# Nanobody variants against a DUF4286 family protein

The target was a DUF4286 family protein from Bacteroidota.

Target sequence: MILYNVTVSIDYDVHTNWLKWMKEVHVPNVLATGLFIENKIAKIHAEEEGGVSYSIQYLLKSWEDYHNYKKKFSLELQKEYHAAYGNKSVAFRTVLEILHHATT

Starting nanobody (VHH), numbered sequentially along the chain: QLQLVESGGGLVQAGGSMRLSCAASGTGVIRSMGWHRQAPGKQRELVARIVGTLTFYDDSVKGRFTISRDNTKNTVYLQMNSLKVEDTAVYYCAAVASKSRSDLNLKEYWGQGTQVTVSS

Structure prediction before any mutation:
Amino acid sequence: MILYNVTVSIDYDVHTNWLKWMKEVHVPNVLATGLFIENKIAKIHAEEEGGVSYSIQYLLKSWEDYHNYKKKFSLELQKEYHAAYGNKSVAFRTVLEILHHATT
Amino acid sequence: QLQLVESGGGLVQAGGSMRLSCAASGTGVIRSMGWHRQAPGKQRELVARIVGTLTFYDDSVKGRFTISRDNTKNTVYLQMNSLKVEDTAVYYCAAVASKSRSDLNLKEYWGQGTQVTVSS
């Protein structure tokens, strides 16, 4: 499984509105591509001036699904994000391959 | 459960036009609709999709194909212009839906497919 992670530092004065927009608009649009099986948004608890940091996690079944997302969908979805919050946040994107998953 | 029914396929000469339709019926909140195609010996690939107001196209069809949606009828259309022999495939309607507007557990639904054959 592949985990597409976006780490965002969002300006403090808009982070609550950003989170609402993420949950109600942007994440649903990303998931509606049909390529993702799960999303999580986690707050990153760290001492930070002027911003609040979050991890936005999108799970995919395969490398093929990730490459399809990047090739066919990511540009327009990133434009949507940039139009809404691009100049009020900093984003860092990482792609993780899940090598082990245990549950209890 | 959603059921998707495609229509409008058939035989067309290269350079011609064709319009596909897909009607969704059943329960749930449709989040996106679109079209995939599968040519003989190839994997199924995205052709076009609508997600809210966003449209997505495969590079091979940009400028020739137009996707549109009638939200009042839960129907998606694919207008295919300037058709080429390489557009020959089975075209599948796809939808992504959830149980309710607040539910982010999405499921993907597929039609049975409609054959499009482009002859030279």

All structures and binding effects described here were predicted by computation, and none was measured in a laboratory.

## 1. V96→T

Binder V96, in CDR3, rested against target A32. With V96→T, predicted binding went down, and the starting sequence remained the working design. The mutant could not be placed reliably on the target. Threonine replaces one methyl group of valine with a hydroxyl, which probably suited the nonpolar alanine less well.

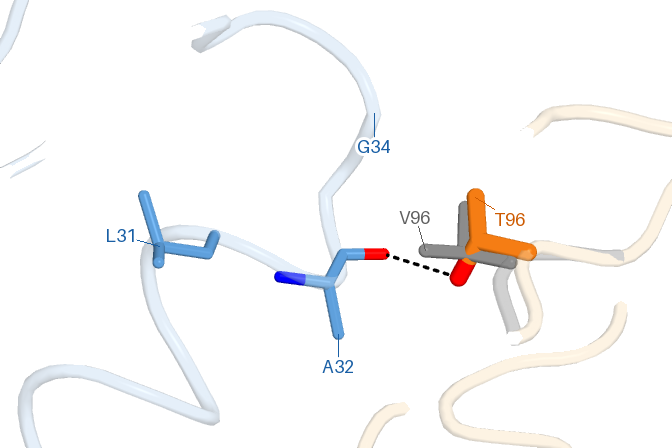
V96→T near target L31, A32 and G34, with the old side chain in gray, the new one in orange and target residues in blue. The close-ups each come from a single predicted structure, whose polar contacts are dashed; the text follows the consensus of the predictions, so the two can differ.

## 2. R31→Y

Binder R31, in CDR1, only grazed target A32. No appreciable effect on affinity was predicted for R31→Y, and it was not kept. The tyrosine lay against target P28. Aromatic rings often pair well with proline, but this contact apparently brought no net benefit.

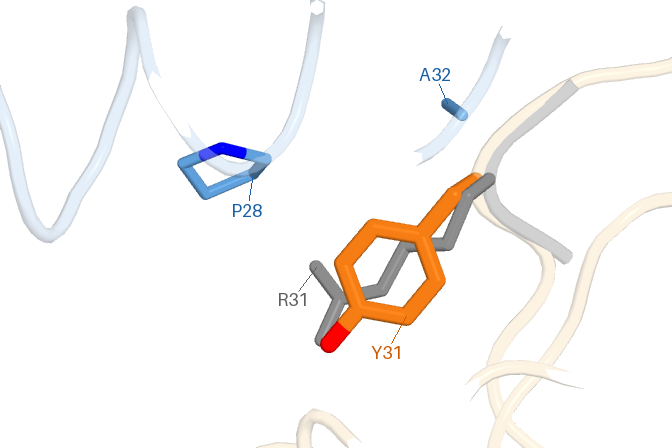
R31→Y with target P28 and A32.

## 3. L54→I

In CDR2, binder L54 leaned on the target's helical residues L77 and E80. After L54→I, the binder's computed affinity was about level with that of the working design, which kept its leucine. Isoleucine still met E80 but exchanged L77 for E76, suggesting that an equally large nonpolar side chain could find comparable packing along this helix.

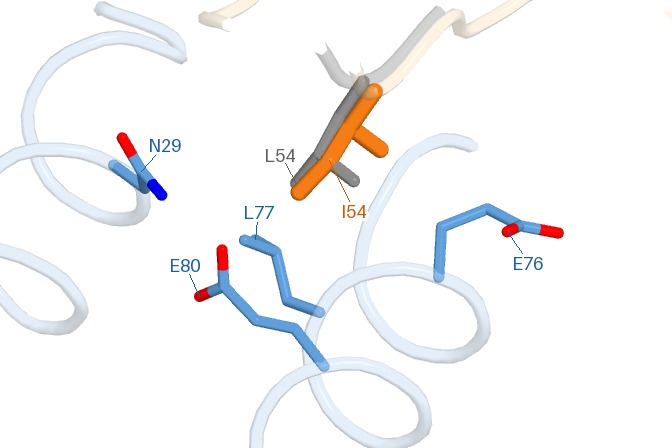
L54→I with target N29, E76, L77 and E80.

## 4. F56→W

The ring of binder F56, in CDR2, sat against target F73, E76 and L77. In the F56→W mutant, the modelled interaction was greatly weakened, and the mutation was dropped. No dependable bound arrangement emerged. Tryptophan is also aromatic, so its larger double ring may simply have been a poor fit for this patch.

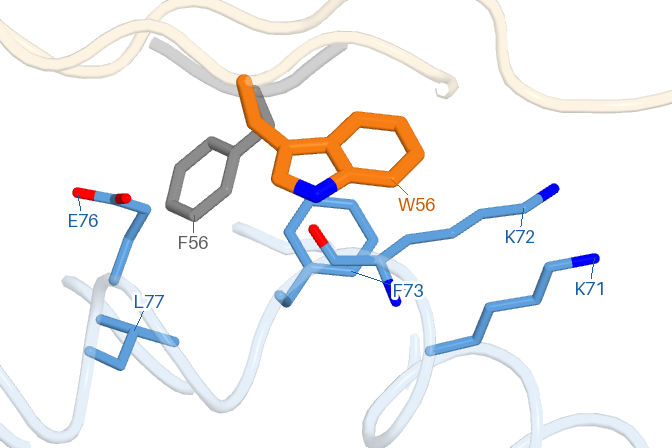
F56→W laid onto the working design's pose, with target K71, K72, F73, E76 and L77.

## 5. V96→L

This mutation lengthened the binder's CDR3 side chain that contacted target A32. Against the working design, V96→L was predicted to make a far better binder, and it was carried forward.

Leucine retained the contact with A32, while binder L104 took over from L106 in packing against target L31. The longer nonpolar side chain may have filled the space beside A32 more fully and let CDR3 settle differently, so the benefit need not have been purely local.

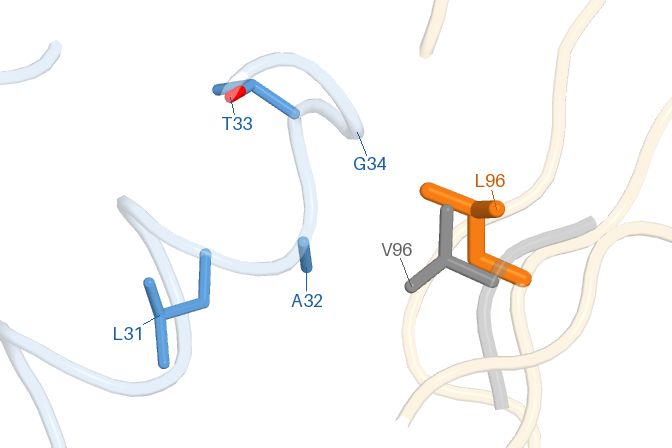
V96→L with target L31, A32, T33 and G34.

## 6. V51→S

Binder V51, in CDR2, nestled against target N29 and A32. The computed verdict on V51→S was a large loss, and valine stayed.

Serine only skimmed those two residues. Binder L54 picked up target N29, but packing was lost between binder S32 and target A32, and between binder L104 and target P28. A small polar side chain probably left this spot underfilled and loosened the surrounding fit.

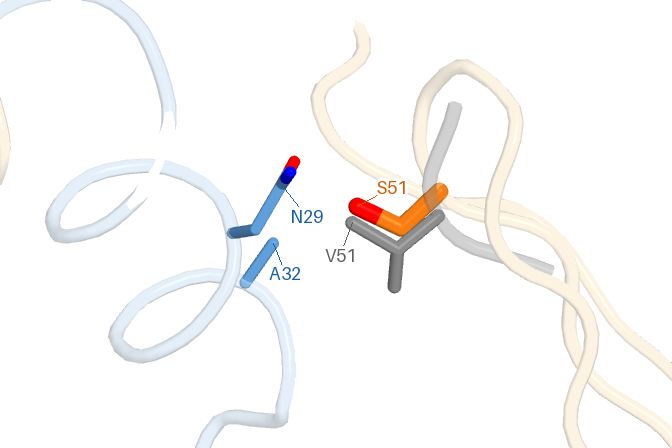
V51→S with target N29 and A32.

## 7. F56→N

In the working design, binder F56 lay against target F73 and E76. With F56→N, predicted binding fell steeply, so the mutation was set aside. The mutant had no trustworthy pose to inspect. A short polar amide was probably no substitute for the broad nonpolar face that the ring offered to target F73.

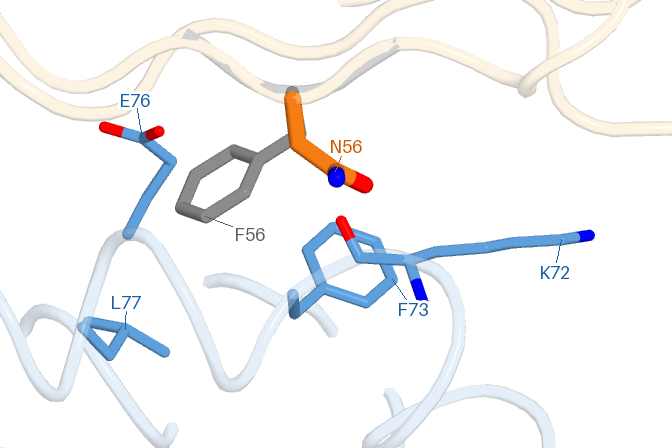
F56→N laid onto the working design's pose, with target K72, F73, E76 and L77.

## 8. L96→H

Binder L96, in CDR3, was in contact with target A32. The expected effect of L96→H on affinity was strongly detrimental, and leucine was retained.

Histidine made only glancing contact with target A32 and G34. Binder R49 gained a hydrogen bond to the backbone of target T33, and binder L106 came to rest on A32, but these additions did not compensate. The flat, more polar ring probably fitted less well than an aliphatic chain.

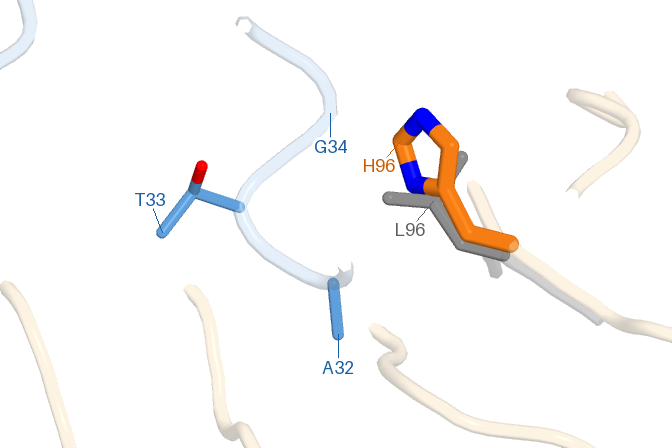
L96→H with target A32, T33 and G34.

## 9. F56→D

This mutation put a carboxylate in place of the binder's CDR2 ring that touched target F73 and E76. After F56→D, the binder showed a large loss in predicted affinity, and the working design was left unchanged. No convincing complex was obtained. Removal of the ring was the likely cause, as with asparagine, and repulsion from target E76 may have added to it.

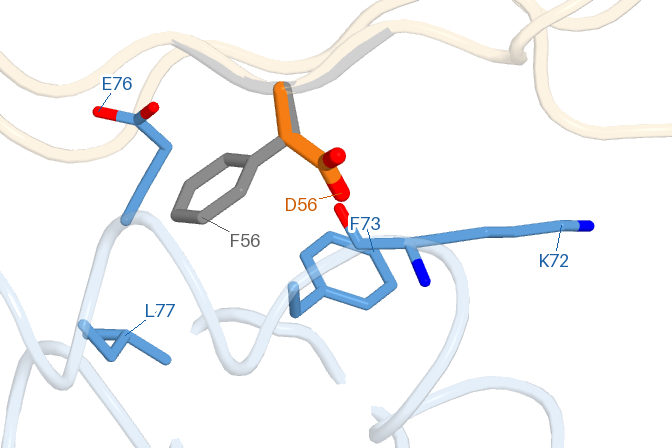
F56→D laid onto the working design's pose, with target K72, F73, E76 and L77.

## 10. L96→A

Here binder L96, which sat against target A32, was shortened to a methyl side chain. In the L96→A mutant, the computed interaction was much weaker, and the mutation was not adopted. Its position on the target was too uncertain to assign contacts. Alanine is nonpolar too, which suggested that this position also needed bulk and reach.

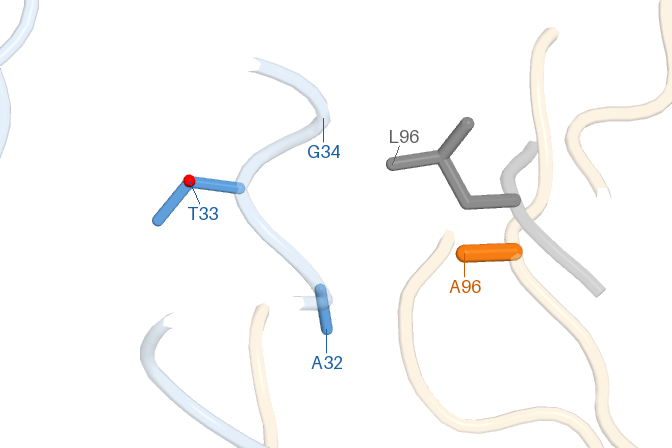
L96→A with target A32, T33 and G34.

## 11. T55→Q

Binder T55, between L54 and F56 in CDR2, just brushed target E76. T55→Q was predicted to leave binding essentially unchanged, and it was not taken forward. Glutamine touched E76 only lightly as well, so the side chain here probably contributed little to the interface.

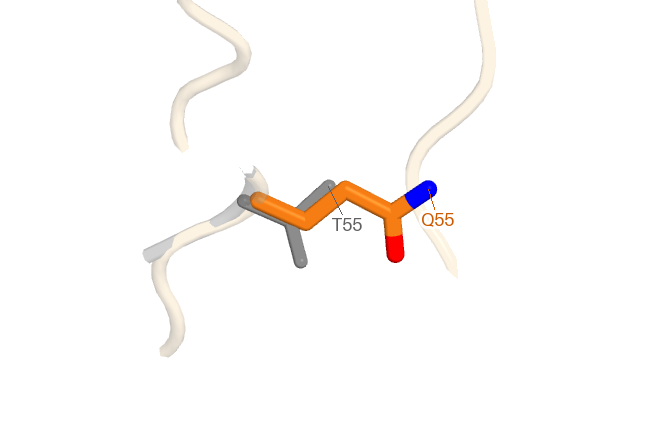
T55→Q, with no target residue near enough to be drawn.

## 12. V51→I

This mutation added one carbon to binder V51, the CDR2 residue resting on target N29 and A32. The computed verdict on V51→I was a gain, and it joined V96→L in the working design.

Isoleucine kept both contacts and also reached target T33, whose backbone formed a hydrogen bond with binder R49. Elsewhere, binder S32 and L96 no longer packed closely against target A32, nor binder L104 against target P28. Fuller coverage of the helix, together with the hydrogen bond, apparently outweighed those losses.

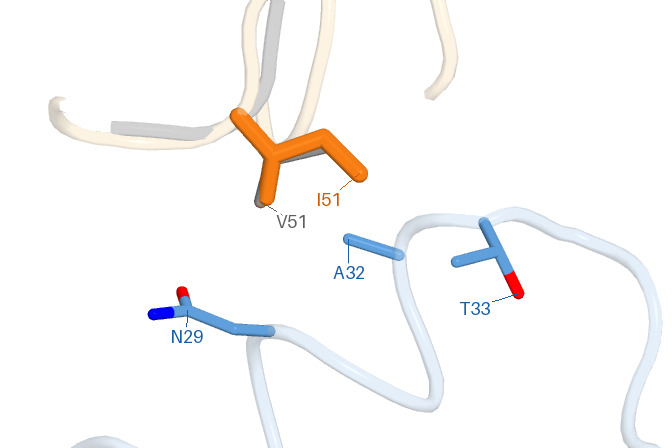
V51→I with target N29, A32 and T33.

## 13. L106→F

Binder L106, in CDR3, made marginal contact with target L31 and A32. With L106→F, predicted binding stayed about where it was, and the working design kept L106. Phenylalanine pressed against both target residues, while binder L96 and L104 regained their packing against target A32 and P28, respectively. The contacts did not explain why no gain followed.

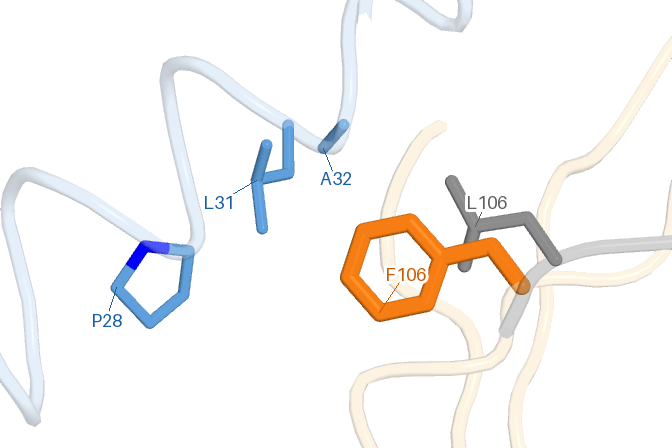
L106→F with target P28, L31 and A32.

## 14. L96→T

With I51 in place, binder L96 lightly touched target A32, T33 and G34. The predicted effect of L96→T on affinity was detrimental, and the mutation was discarded.

Threonine formed a hydrogen bond to the backbone of A32, and binder L106 settled against target L31. A hydroxyl must give up bonds to water when it enters an interface, so the new bond may have gained too little to make up for leucine's nonpolar bulk.

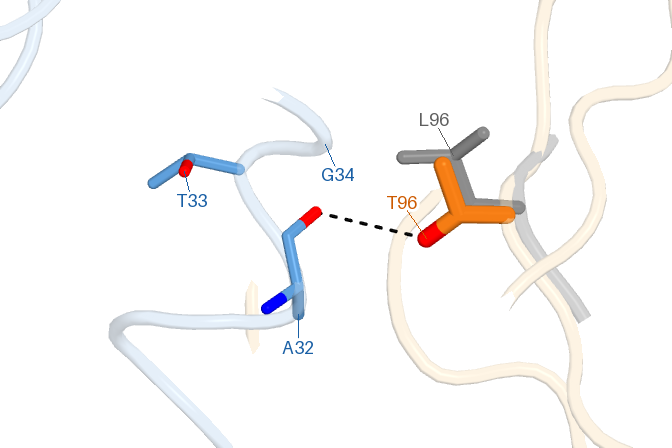
L96→T with target A32, T33 and G34.

## 15. L96→V

This mutation restored the starting residue at binder position 96, where leucine skirted target A32, T33 and G34. After L96→V, modelled affinity was lower than that of the working design, so leucine stayed.

Valine grazed only A32 and G34, although binder S32 now packed against A32 and binder L106 against target L31. Leucine's extra reach apparently still mattered alongside I51, even though its direct contacts were light.

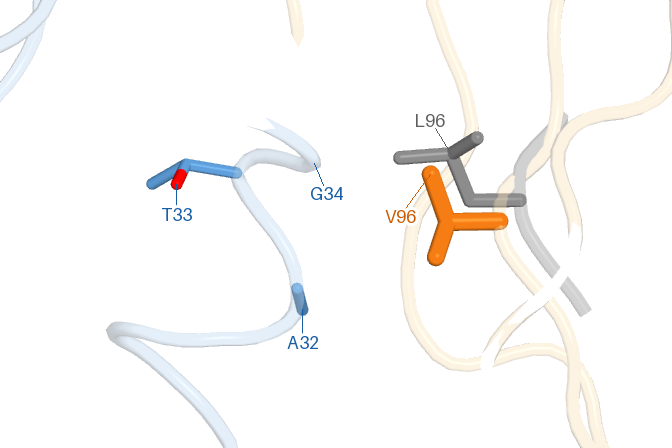
L96→V with target A32, T33 and G34.

## 16. L54→V

Binder L54, in CDR2, lay across target L77 and E80. In the L54→V mutant, the predicted interaction was weakened, and the mutation was not kept. Valine contacted E76 and E80, the same partners that isoleucine had found without penalty in the starting design. Its smaller size was therefore a likelier cause than the loss of L77 alone, though the two mutants had different backgrounds.

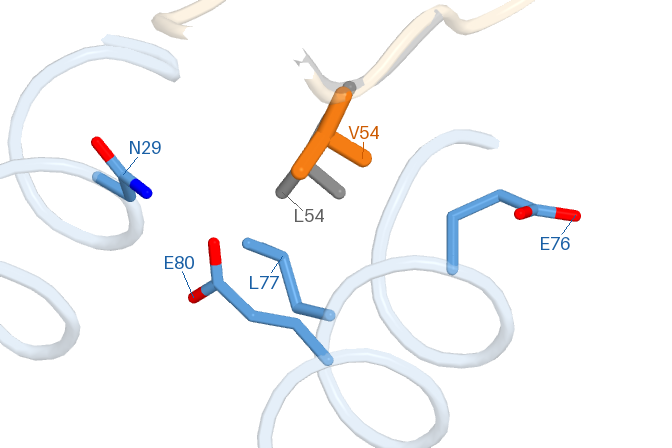
L54→V with target N29, E76, L77 and E80.

## Final design

The best design overall was V51→I/V96→L. It was predicted to bind far better than the start, and its interface was modelled with moderate confidence.

Final sequence: QLQLVESGGGLVQAGGSMRLSCAASGTGVIRSMGWHRQAPGKQRELVARIIGTLTFYDDSVKGRFTISRDNTKNTVYLQMNSLKVEDTAVYYCAALASKSRSDLNLKEYWGQGTQVTVSS

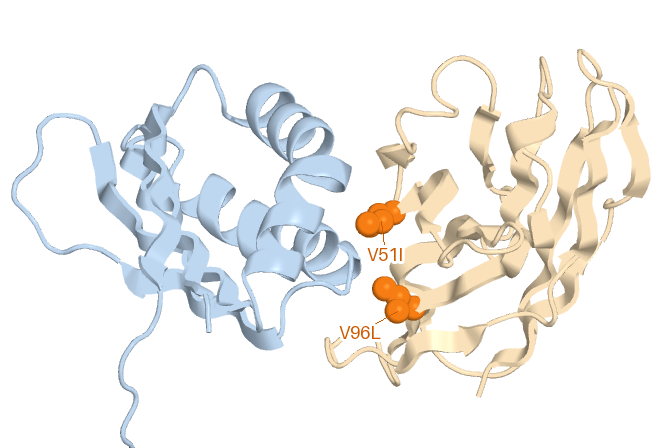
The whole final complex, with the target in pale blue, the binder in pale orange and the side chains changed by V51→I/V96→L as orange spheres.

## What the target wanted from a binder

The predictions favored nonpolar side chains of well-matched size against two helical stretches of the target. Around target N29 to G34, they preferred isoleucine at binder position 51 and leucine at 96, each over the smaller valine. In the final model, binder L104 covered target L31, while binder S32 and R49 formed hydrogen bonds to the backbones of target A32 and T33, respectively. Those three binder positions were not varied.

Along target F73 to E80, the predictions favored phenylalanine at binder position 56 and a leucine-sized aliphatic residue at 54. Tryptophan, asparagine and aspartate at 56 all carried heavy predicted penalties. The other choices to avoid were serine at 51, valine at 54, and alanine, threonine or histidine at 96.

The mutations tried at binder positions 31, 55 and 106 made little difference, even where they added packing. Fit at positions 51, 54, 56 and 96 was a better guide to predicted binding than the appearance of a new contact.